# Fitting a minibinder to a bacterial nucleotidyltransferase domain

How do you grip a surface where greasy side chains sit among charges and exposed loop backbone? A binder has to cover the hydrophobic patches while compensating the polar groups it pulls away from water. Here an 81-residue minibinder meets that problem on a bacterial nucleotidyltransferase domain-containing protein. All structures and effects on binding are a prediction model's judgments, not measurements.

The target: MNAELLLNKIAAAFHKVKLDAVMIGNAAAALHGAPVTTLDIDFMIRKTASNLKKLKKLADELEAHILKPFYPISSLYRIMNEDMGIQLDFMTIIHGINSFESLNADAVQAEFNGYALKIASLEKIIRSKKALNRAKDRAVLELLEKTLYEIRKNKKKTAQPAQKRN

The starting binder: MLEEIDFEGMTARELLRELSRRFPPSDFTPEEIERILASDDPERIKFALELLLIEIFTQFYRKGQGPEARRAFERIYERFE

Predicted complex (target, then binder):
Amino acid sequence: MNAELLLNKIAAAFHKVKLDAVMIGNAAAALHGAPVTTLDIDFMIRKTASNLKKLKKLADELEAHILKPFYPISSLYRIMNEDMGIQLDFMTIIHGINSFESLNADAVQAEFNGYALKIASLEKIIRSKKALNRAKDRAVLELLEKTLYEIRKNKKKTAQPAQKRN
Amino acid sequence: MLEEIDFEGMTARELLRELSRRFPPSDFTPEEIERILASDDPERIKFALELLLIEIFTQFYRKGQGPEARRAFERIYERFE
């Protein structure tokens, strides 16, 4: 399943189960235009009993298996359907991110077949990778910071500079 | 494999050390694992362990050995509940 068709299915399923989540990690970075690849898609969610129930419903909707379905002290849950190429990771704690609310506050929305997914800001993605500081995180930081610079540079270009006066 | 590991009395640090030797993680270099194991950061140890556990289960699930991995994982998580 290609990435766009997968994201369409995920967005529709999130809407149906009313799961409030913010995408982060390399998949989110790719949606900001960073030249990164990934096989799994990472989300942050609040640590609540309601969200655990929604993860179970989401797995059912995606005809998927959920790993760690009965351990509420876990900070990481994986939903996977190998036949469909689905692998989604849900985290309640992310290094460098103070809270779900802080991640959500500057998240942007992307639309997939009429359904929205919330995407972490590139600033927050970079912050989380710096805090984790794994070799694989450091390997992409330069690309992510260049992507952020280009985004900011393009916003400055679209702002009209003051015209020169006599 | 997973059943052969004696989990009794192991801390999260000891579990991370033992499991990472048997199942080299894709998310961390060996140097990074050693740095985490030497740290006074229990949250980083727990995070690394959770990532490694989910990776191990995923690998076993893909090889048709999901029930074996699920049984082993349940014993590990019961100690941390």
């Amino acid at each position: 399943m290609n990435a766009e068709l997968l994201l369409n299915k995920i967005a529709a399923a999130f809407h149906k189960v009313k799961l409030d989540a913010v995408m982060i990690g390399n998949a989110a970075a790719a949606l900001h235009g960073a030249p990164v690849t990934t096989l799994d898609i990472d989300f942050m969610i609040r640590k609540t009993a309601s969200n655990l129930k929604k993860l179970k419903k989401l797995a059912d909707e995606l005809e998927a298996h959920i790993l760690k379905p009965f351990y509420p002290i876990s900070s990481l849950y994986r939903i996977m359907n190998e036949d469909m190429g689905i692998q989604l990771d849900f985290m309640t704690i992310i290094h460098g991110i103070n809270s779900f609310e802080s991640l959500n506050a500057d998240a942007v929305q992307a639309e997939f077949n009429g359904y929205a997914l919330k995407i972490a800001s590139l600033e927050k993605i970079i912050r989380s990778k710096k805090a984790l500081n794994r070799a694989k995180d450091r390997a992409v930081l330069e690309l992510l910071e260049k992507t952020l610079y280009e985004i900011r540079k393009n916003k400055k270009k679209t702002a009209q500079p003051a015209q020169k006066r006599n | 494999m997973l059943e052969e590991i004696d989990f009794e009395g192991m801390t999260a640090r000891e579990l991370l050390r033992e499991l990472s030797r048997r199942f080299p993680p894709s998310d961390f270099t060996p140097e990074e694992i050693e740095r985490i194991l030497a740290s006074d950061d229990p949250e980083r140890i727990k995070f690394a362990l959770e990532l490694l556990l989910i990776e191990i289960f995923t690998q076993f699930y893909r090889k048709g050995q999901g029930p074996e991995a699920r049984r082993a994982f349940e014993r590990i998580y019961e100690r941390f509940e």

Each step mutates the current lead, and only improvements carry forward. Residues belong to the binder unless marked as the target's.

## The binder's loop and central helix

Would ordering tyrosine in place of Phe28, a loop residue resting against target Arg134, give a better binder? Yes, a better one is predicted, and it becomes the current lead. Tyr28 keeps the same partner, while Thr58 gains contact with target Leu67. The contacts reveal no clear role for the added hydroxyl.

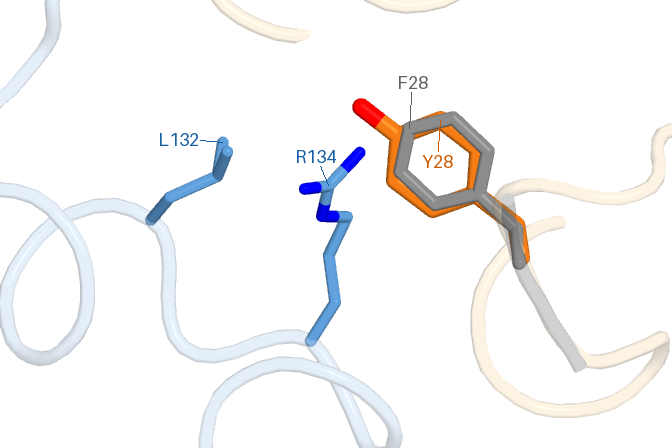
Tyrosine in place of Phe28 near target Leu132 and Arg134, with the old side chain gray, the new one orange and target residues blue. In every panel, a dashed line is a polar contact in that particular model; only those that persist from model to model count as bonds in the text.

The next step puts histidine in place of Tyr28, asparagine in place of Glu50, alanine in place of Glu74 and arginine in place of Tyr77. Tyr28 touches target Arg134, and Glu50, on the central helix, hydrogen-bonds to target Ser75 and Leu76. Glu74 grazes target Tyr71, while Tyr77 meets target Lys68 and Tyr71. Is binding strengthened, weakened or preserved?

Greatly weakened, by this estimate. The pose shifts, with Asn50 bonding instead to target Phe70, Tyr71 and Ser74, and Arg77 to the backbone of target Lys68 and Pro69. Losing the glutamate's bonds may matter, but the four mutations cannot be separated here.

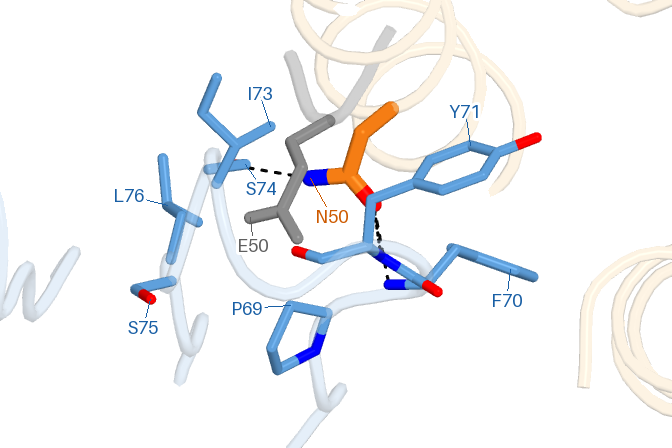
Asparagine in place of Glu50 beside target Phe70, Tyr71, Ser74 and Ser75.

Glu50 bonds to the backbone of target Ser75 and Leu76, and to that serine's side chain. Where does valine in place of Glu50, alone, land relative to the current lead? Far below it, in the prediction. Valine touches target Leu76, but its side chain cannot accept hydrogen bonds, which probably explains the loss.

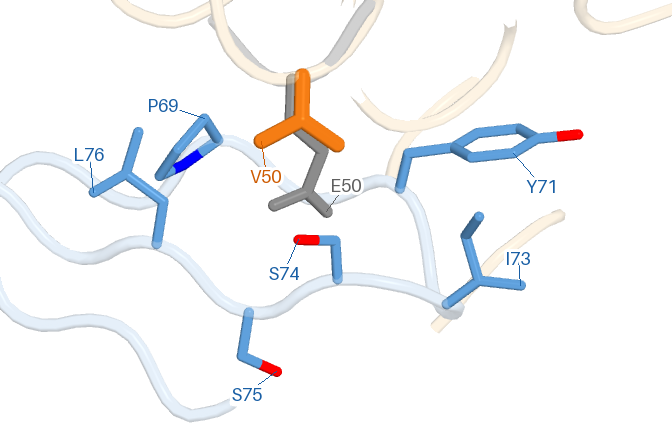
Valine in place of Glu50 beside target Ser74, Ser75 and Leu76.

Back in the loop, Asp27 forms salt bridges with target Arg134 and Lys136. Should glutamate in place of Asp27 leave binding intact or change it? Predicted binding stays intact, and Asp27 remains. Both bridges survive, suggesting that either acid can serve, although the longer one approaches the like charge of target Asp40.

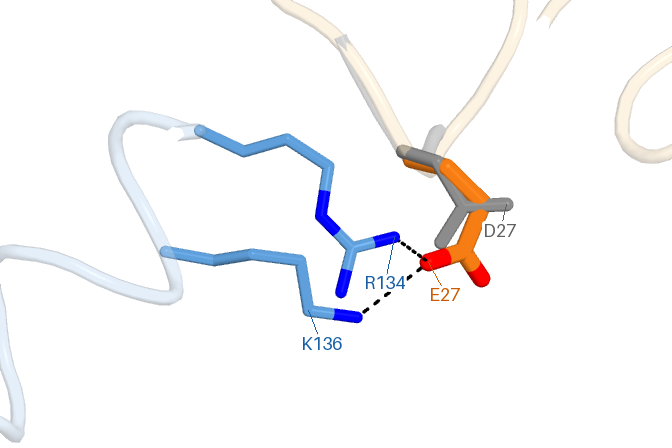
Glutamate in place of Asp27 with target Arg134 and Lys136.

## The two ends of the interface

Late in the central helix, Tyr61 hydrogen-bonds to target His65 and lies against target Met80. On the following helix, Arg70 and Glu74 only brush the target. Is it true that leucine in place of Tyr61, lysine in place of Arg70 and serine in place of Glu74 would impair recognition?

No, modelled recognition holds steady, and the current lead stands. Leu61 touches target His65 and Leu67, while Lys70 and Ser74 find no lasting partners. The tyrosine's hydrogen bond appears dispensable in this combination.

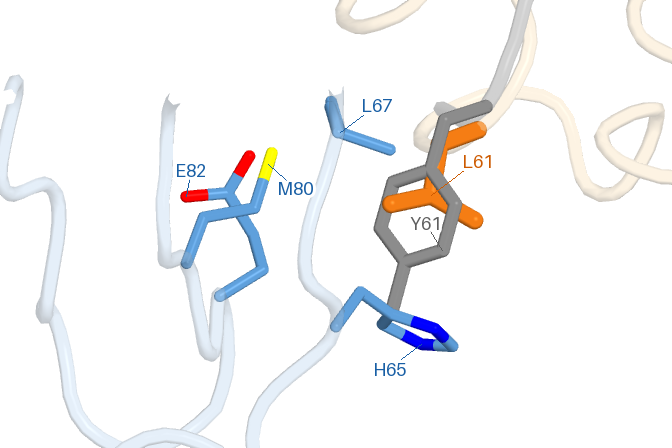
Leucine in place of Tyr61 among target His65, Leu67, Met80 and Glu82.

On the second helix, Glu32 leans on target Arg134 and bonds to the backbone of target Ala135. Would aspartate in place of Glu32 make a better binder? Yes, according to the model, and Asp32 joins the current lead.

Both contacts persist, and Arg35 now bonds to the backbone of target Asn133, despite nearing the positive target Arg138. The shorter acid may let this helix settle more snugly.

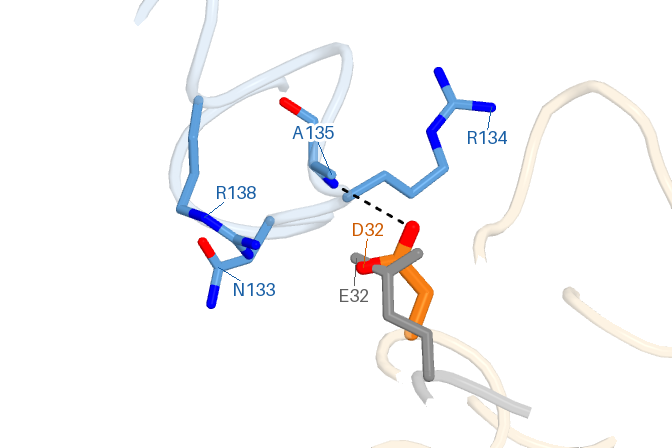
Aspartate in place of Glu32 with target Asn133, Arg134, Ala135 and Arg138.

Phe57 and Tyr61 together cover target His65, Leu67 and Lys68, while Arg62 makes a salt bridge to target Glu82 and a hydrogen bond to target Gln87. Do glutamine in place of Phe57, histidine in place of Tyr61 and phenylalanine in place of Arg62 strengthen, weaken or preserve binding?

They weaken it, by this estimate. Gln57 and His61 cover less, and Phe62 rests on target Met80 and Glu82 without the arginine's polar links. Either loss could contribute.

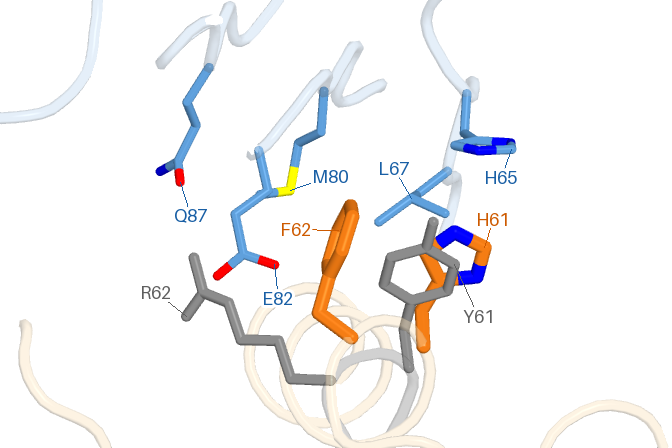
Phenylalanine in place of Arg62 and histidine in place of Tyr61 near target His65, Met80, Glu82 and Gln87.

## Along the target's long loop

In the current lead, Glu50 pairs with target Lys68 and hydrogen-bonds to target Ser74, Ser75 and Leu76. Where does tyrosine in place of Glu50 land? Below the current lead, as computed. The ring merely skims target Ser75 and Leu76, so a hydroxyl on a bulky ring seems a poor substitute for the carboxylate.

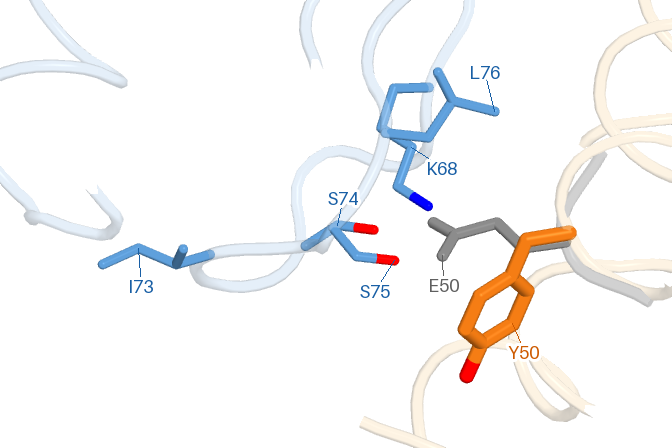
Tyrosine in place of Glu50 near target Lys68, Ser74, Ser75 and Leu76.

Arg70 sits against target Pro69. Should we expect glutamate in place of Arg70 to change binding? No, predicted binding is left intact, and the mutation is not adopted. Glu70 gains a salt bridge to target Lys68 while Glu50 loses its own, so the effects may cancel.

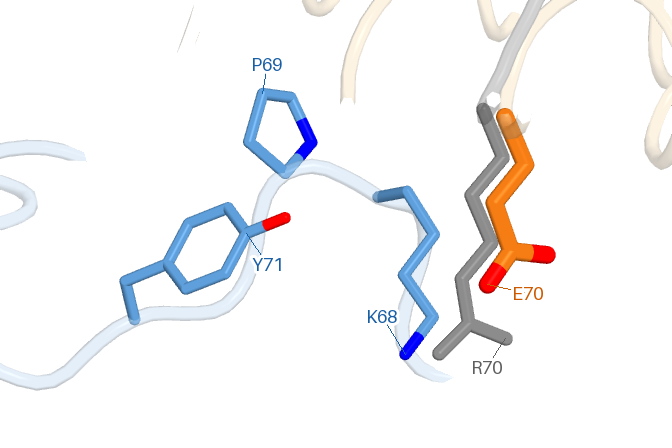
Glutamate in place of Arg70 with target Lys68, Pro69 and Tyr71.

Now take tyrosine in place of Thr29, tryptophan in place of Arg35, leucine in place of Glu50 and isoleucine in place of Glu81. Thr29 grazes target Ala135, Arg35 bonds to target Asn133, Glu50 holds its polar network, and the terminal Glu81 touches target Pro72. Is it true that this set would impair recognition?

Yes, the model predicts so. The new aromatics lie against target Ala135 and Asn133, Leu50 meets target Phe70 and Leu76, and Ile81 loses steady contact. The missing hydrogen bonds are a plausible cause.

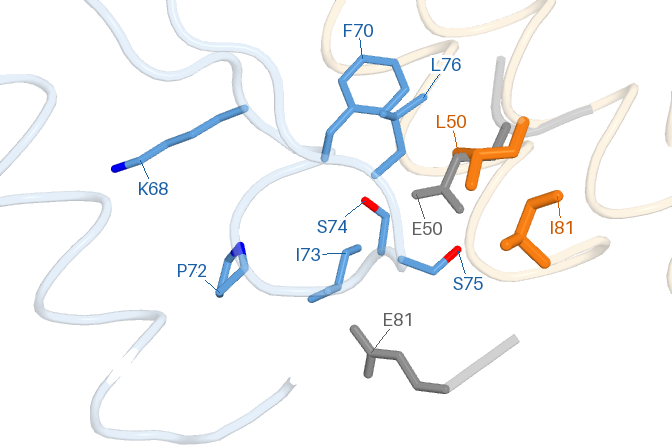
Leucine in place of Glu50 and isoleucine in place of Glu81 near target Phe70, Pro72, Ser75 and Leu76.

Would leucine in place of Glu50 alone, at the position that engages the target's serines and Lys68, give a better binder? No, a worse one is predicted. Leu50 hardly reaches target Ser75 and Leu76. As with valine and tyrosine, the likely cost is the carboxylate's network.

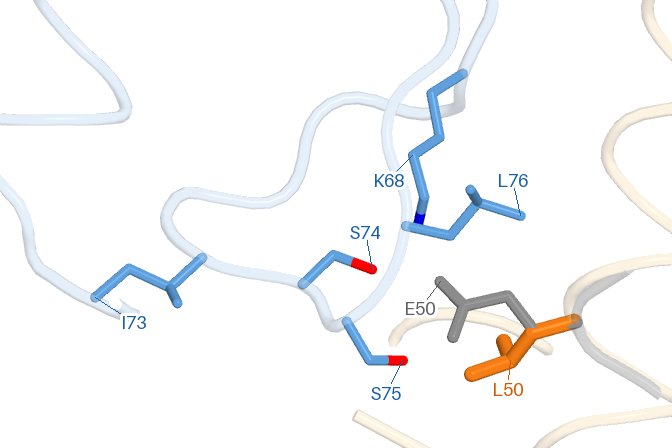
Leucine in place of Glu50 beside target Lys68, Ser74, Ser75 and Leu76.

## The target's strands and their surroundings

Ile54 nestles among target Leu67, Lys68, Leu76 and Arg78. Thr58 bonds to target Arg78 and touches target Met80, while Asp32 holds target Arg134 and Ala135. What is the estimated effect on binding of glutamate in place of Asp32, aspartate in place of Ile54 and histidine in place of Thr58?

A large predicted weakening. The model cannot place this variant reliably, so there are no new contacts to interpret. Burying a charge at 54 or crowding 58 are possibilities only.

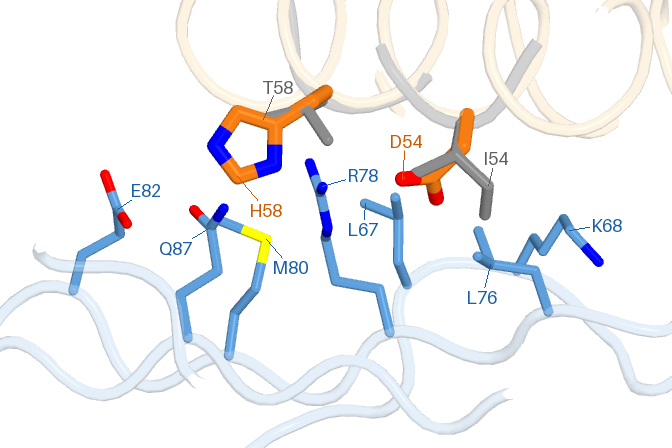
Aspartate in place of Ile54 and histidine in place of Thr58, overlaid on the earlier pose near target Leu67, Leu76, Arg78 and Met80.

Tyr28 still lies against target Arg134. Where does glutamine in place of Tyr28 land relative to the current lead? On par, in the prediction, so tyrosine stays. Gln28 makes only glancing contact, suggesting that a ring here is not essential in this design.

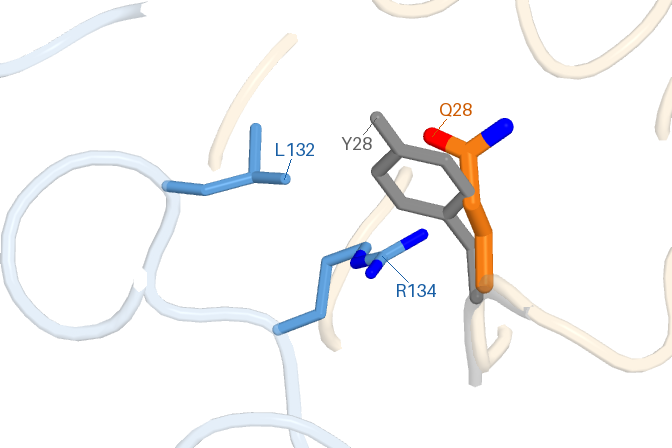
Glutamine in place of Tyr28 with target Leu132 and Arg134.

Phe47 covers target His95 and Leu132, Ile54 sits over the target's strands, and Arg70 touches target Pro69. Should tyrosine in place of Phe47, threonine in place of Ile54 and glutamate in place of Arg70 leave binding intact or change it?

They change predicted binding for the better, and all three carry forward. Tyr47 and Glu70 keep their predecessors' partners, while Thr54 retains target Lys68, Leu76 and Arg78. These contacts do not explain the gain. Glu70 was neutral alone, which hints at the other mutations or the combination.

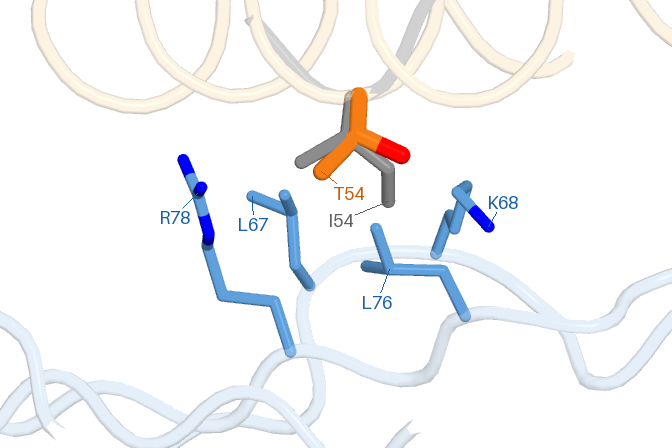
Threonine in place of Ile54 among target Leu67, Lys68, Leu76 and Arg78.

Lys46 and Gln65 have no lasting target partners, Leu51 brushes target Leu76 and Arg134, and Phe57 covers target Leu67 and Lys68. Is it true that phenylalanine in place of Lys46, lysine in place of Leu51, histidine in place of Phe57 and arginine in place of Gln65 would impair recognition?

No, modelled recognition improves, and all four are kept. Phe46 reaches target Ile73, Lys51 lies on target Leu76, and His57 adds a hydrogen bond to the backbone of target Leu67. Arg65 has no steady partner. Broader contact may explain the gain, though no mutation can be singled out.

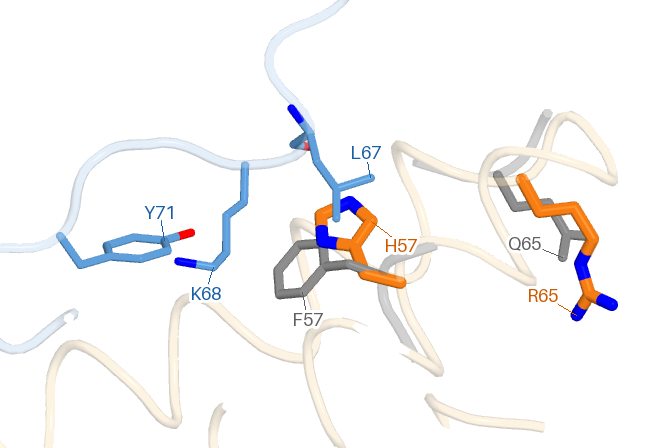
Histidine in place of Phe57 and arginine in place of Gln65, with target Leu67, Lys68 and Tyr71.

## The whole interface

That design is the best overall, with a confidently modelled interface and far better predicted binding than the starting binder.

Its sequence: MLEEIDFEGMTARELLRELSRRFPPSDYTPEDIERILASDDPERIFYALEKLLTEIHTQFYRKGRGPEAERAFERIYERFE

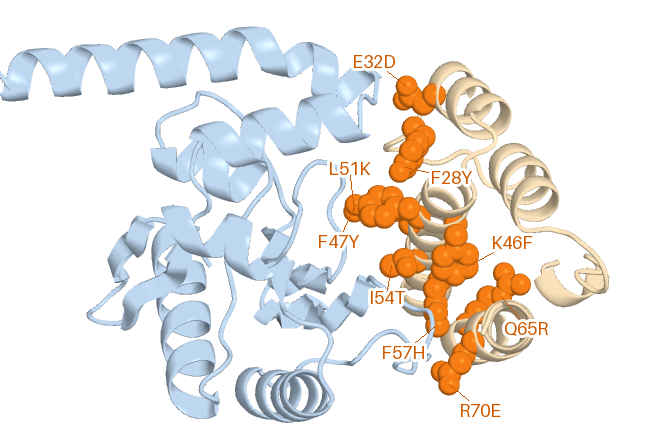
The final complex, with the target pale blue, the binder pale orange and side chains that differ from the start as orange spheres.

Most clearly, the predictions favor glutamate at binder position 50, bonding to the target's serines and nearby backbone. They also favor acids at 27 and 32 facing the loop around target Arg134, with either length at 27 and aspartate at 32. Tyrosine beats phenylalanine at 28, though glutamine can stand in.

Along the central helix, the favored design has aromatics at 46 and 47, lysine at 51, threonines at 54 and 58, histidine at 57, and Arg62 opposite target Glu82. These positions were tested only in groups, while 61, 70 and 74 appear tolerant. The predictions argue against replacing Glu50 with hydrophobic or aromatic side chains and, more tentatively, against removing Arg62's salt bridge or combining an acid at 54 with a bulkier residue at 58.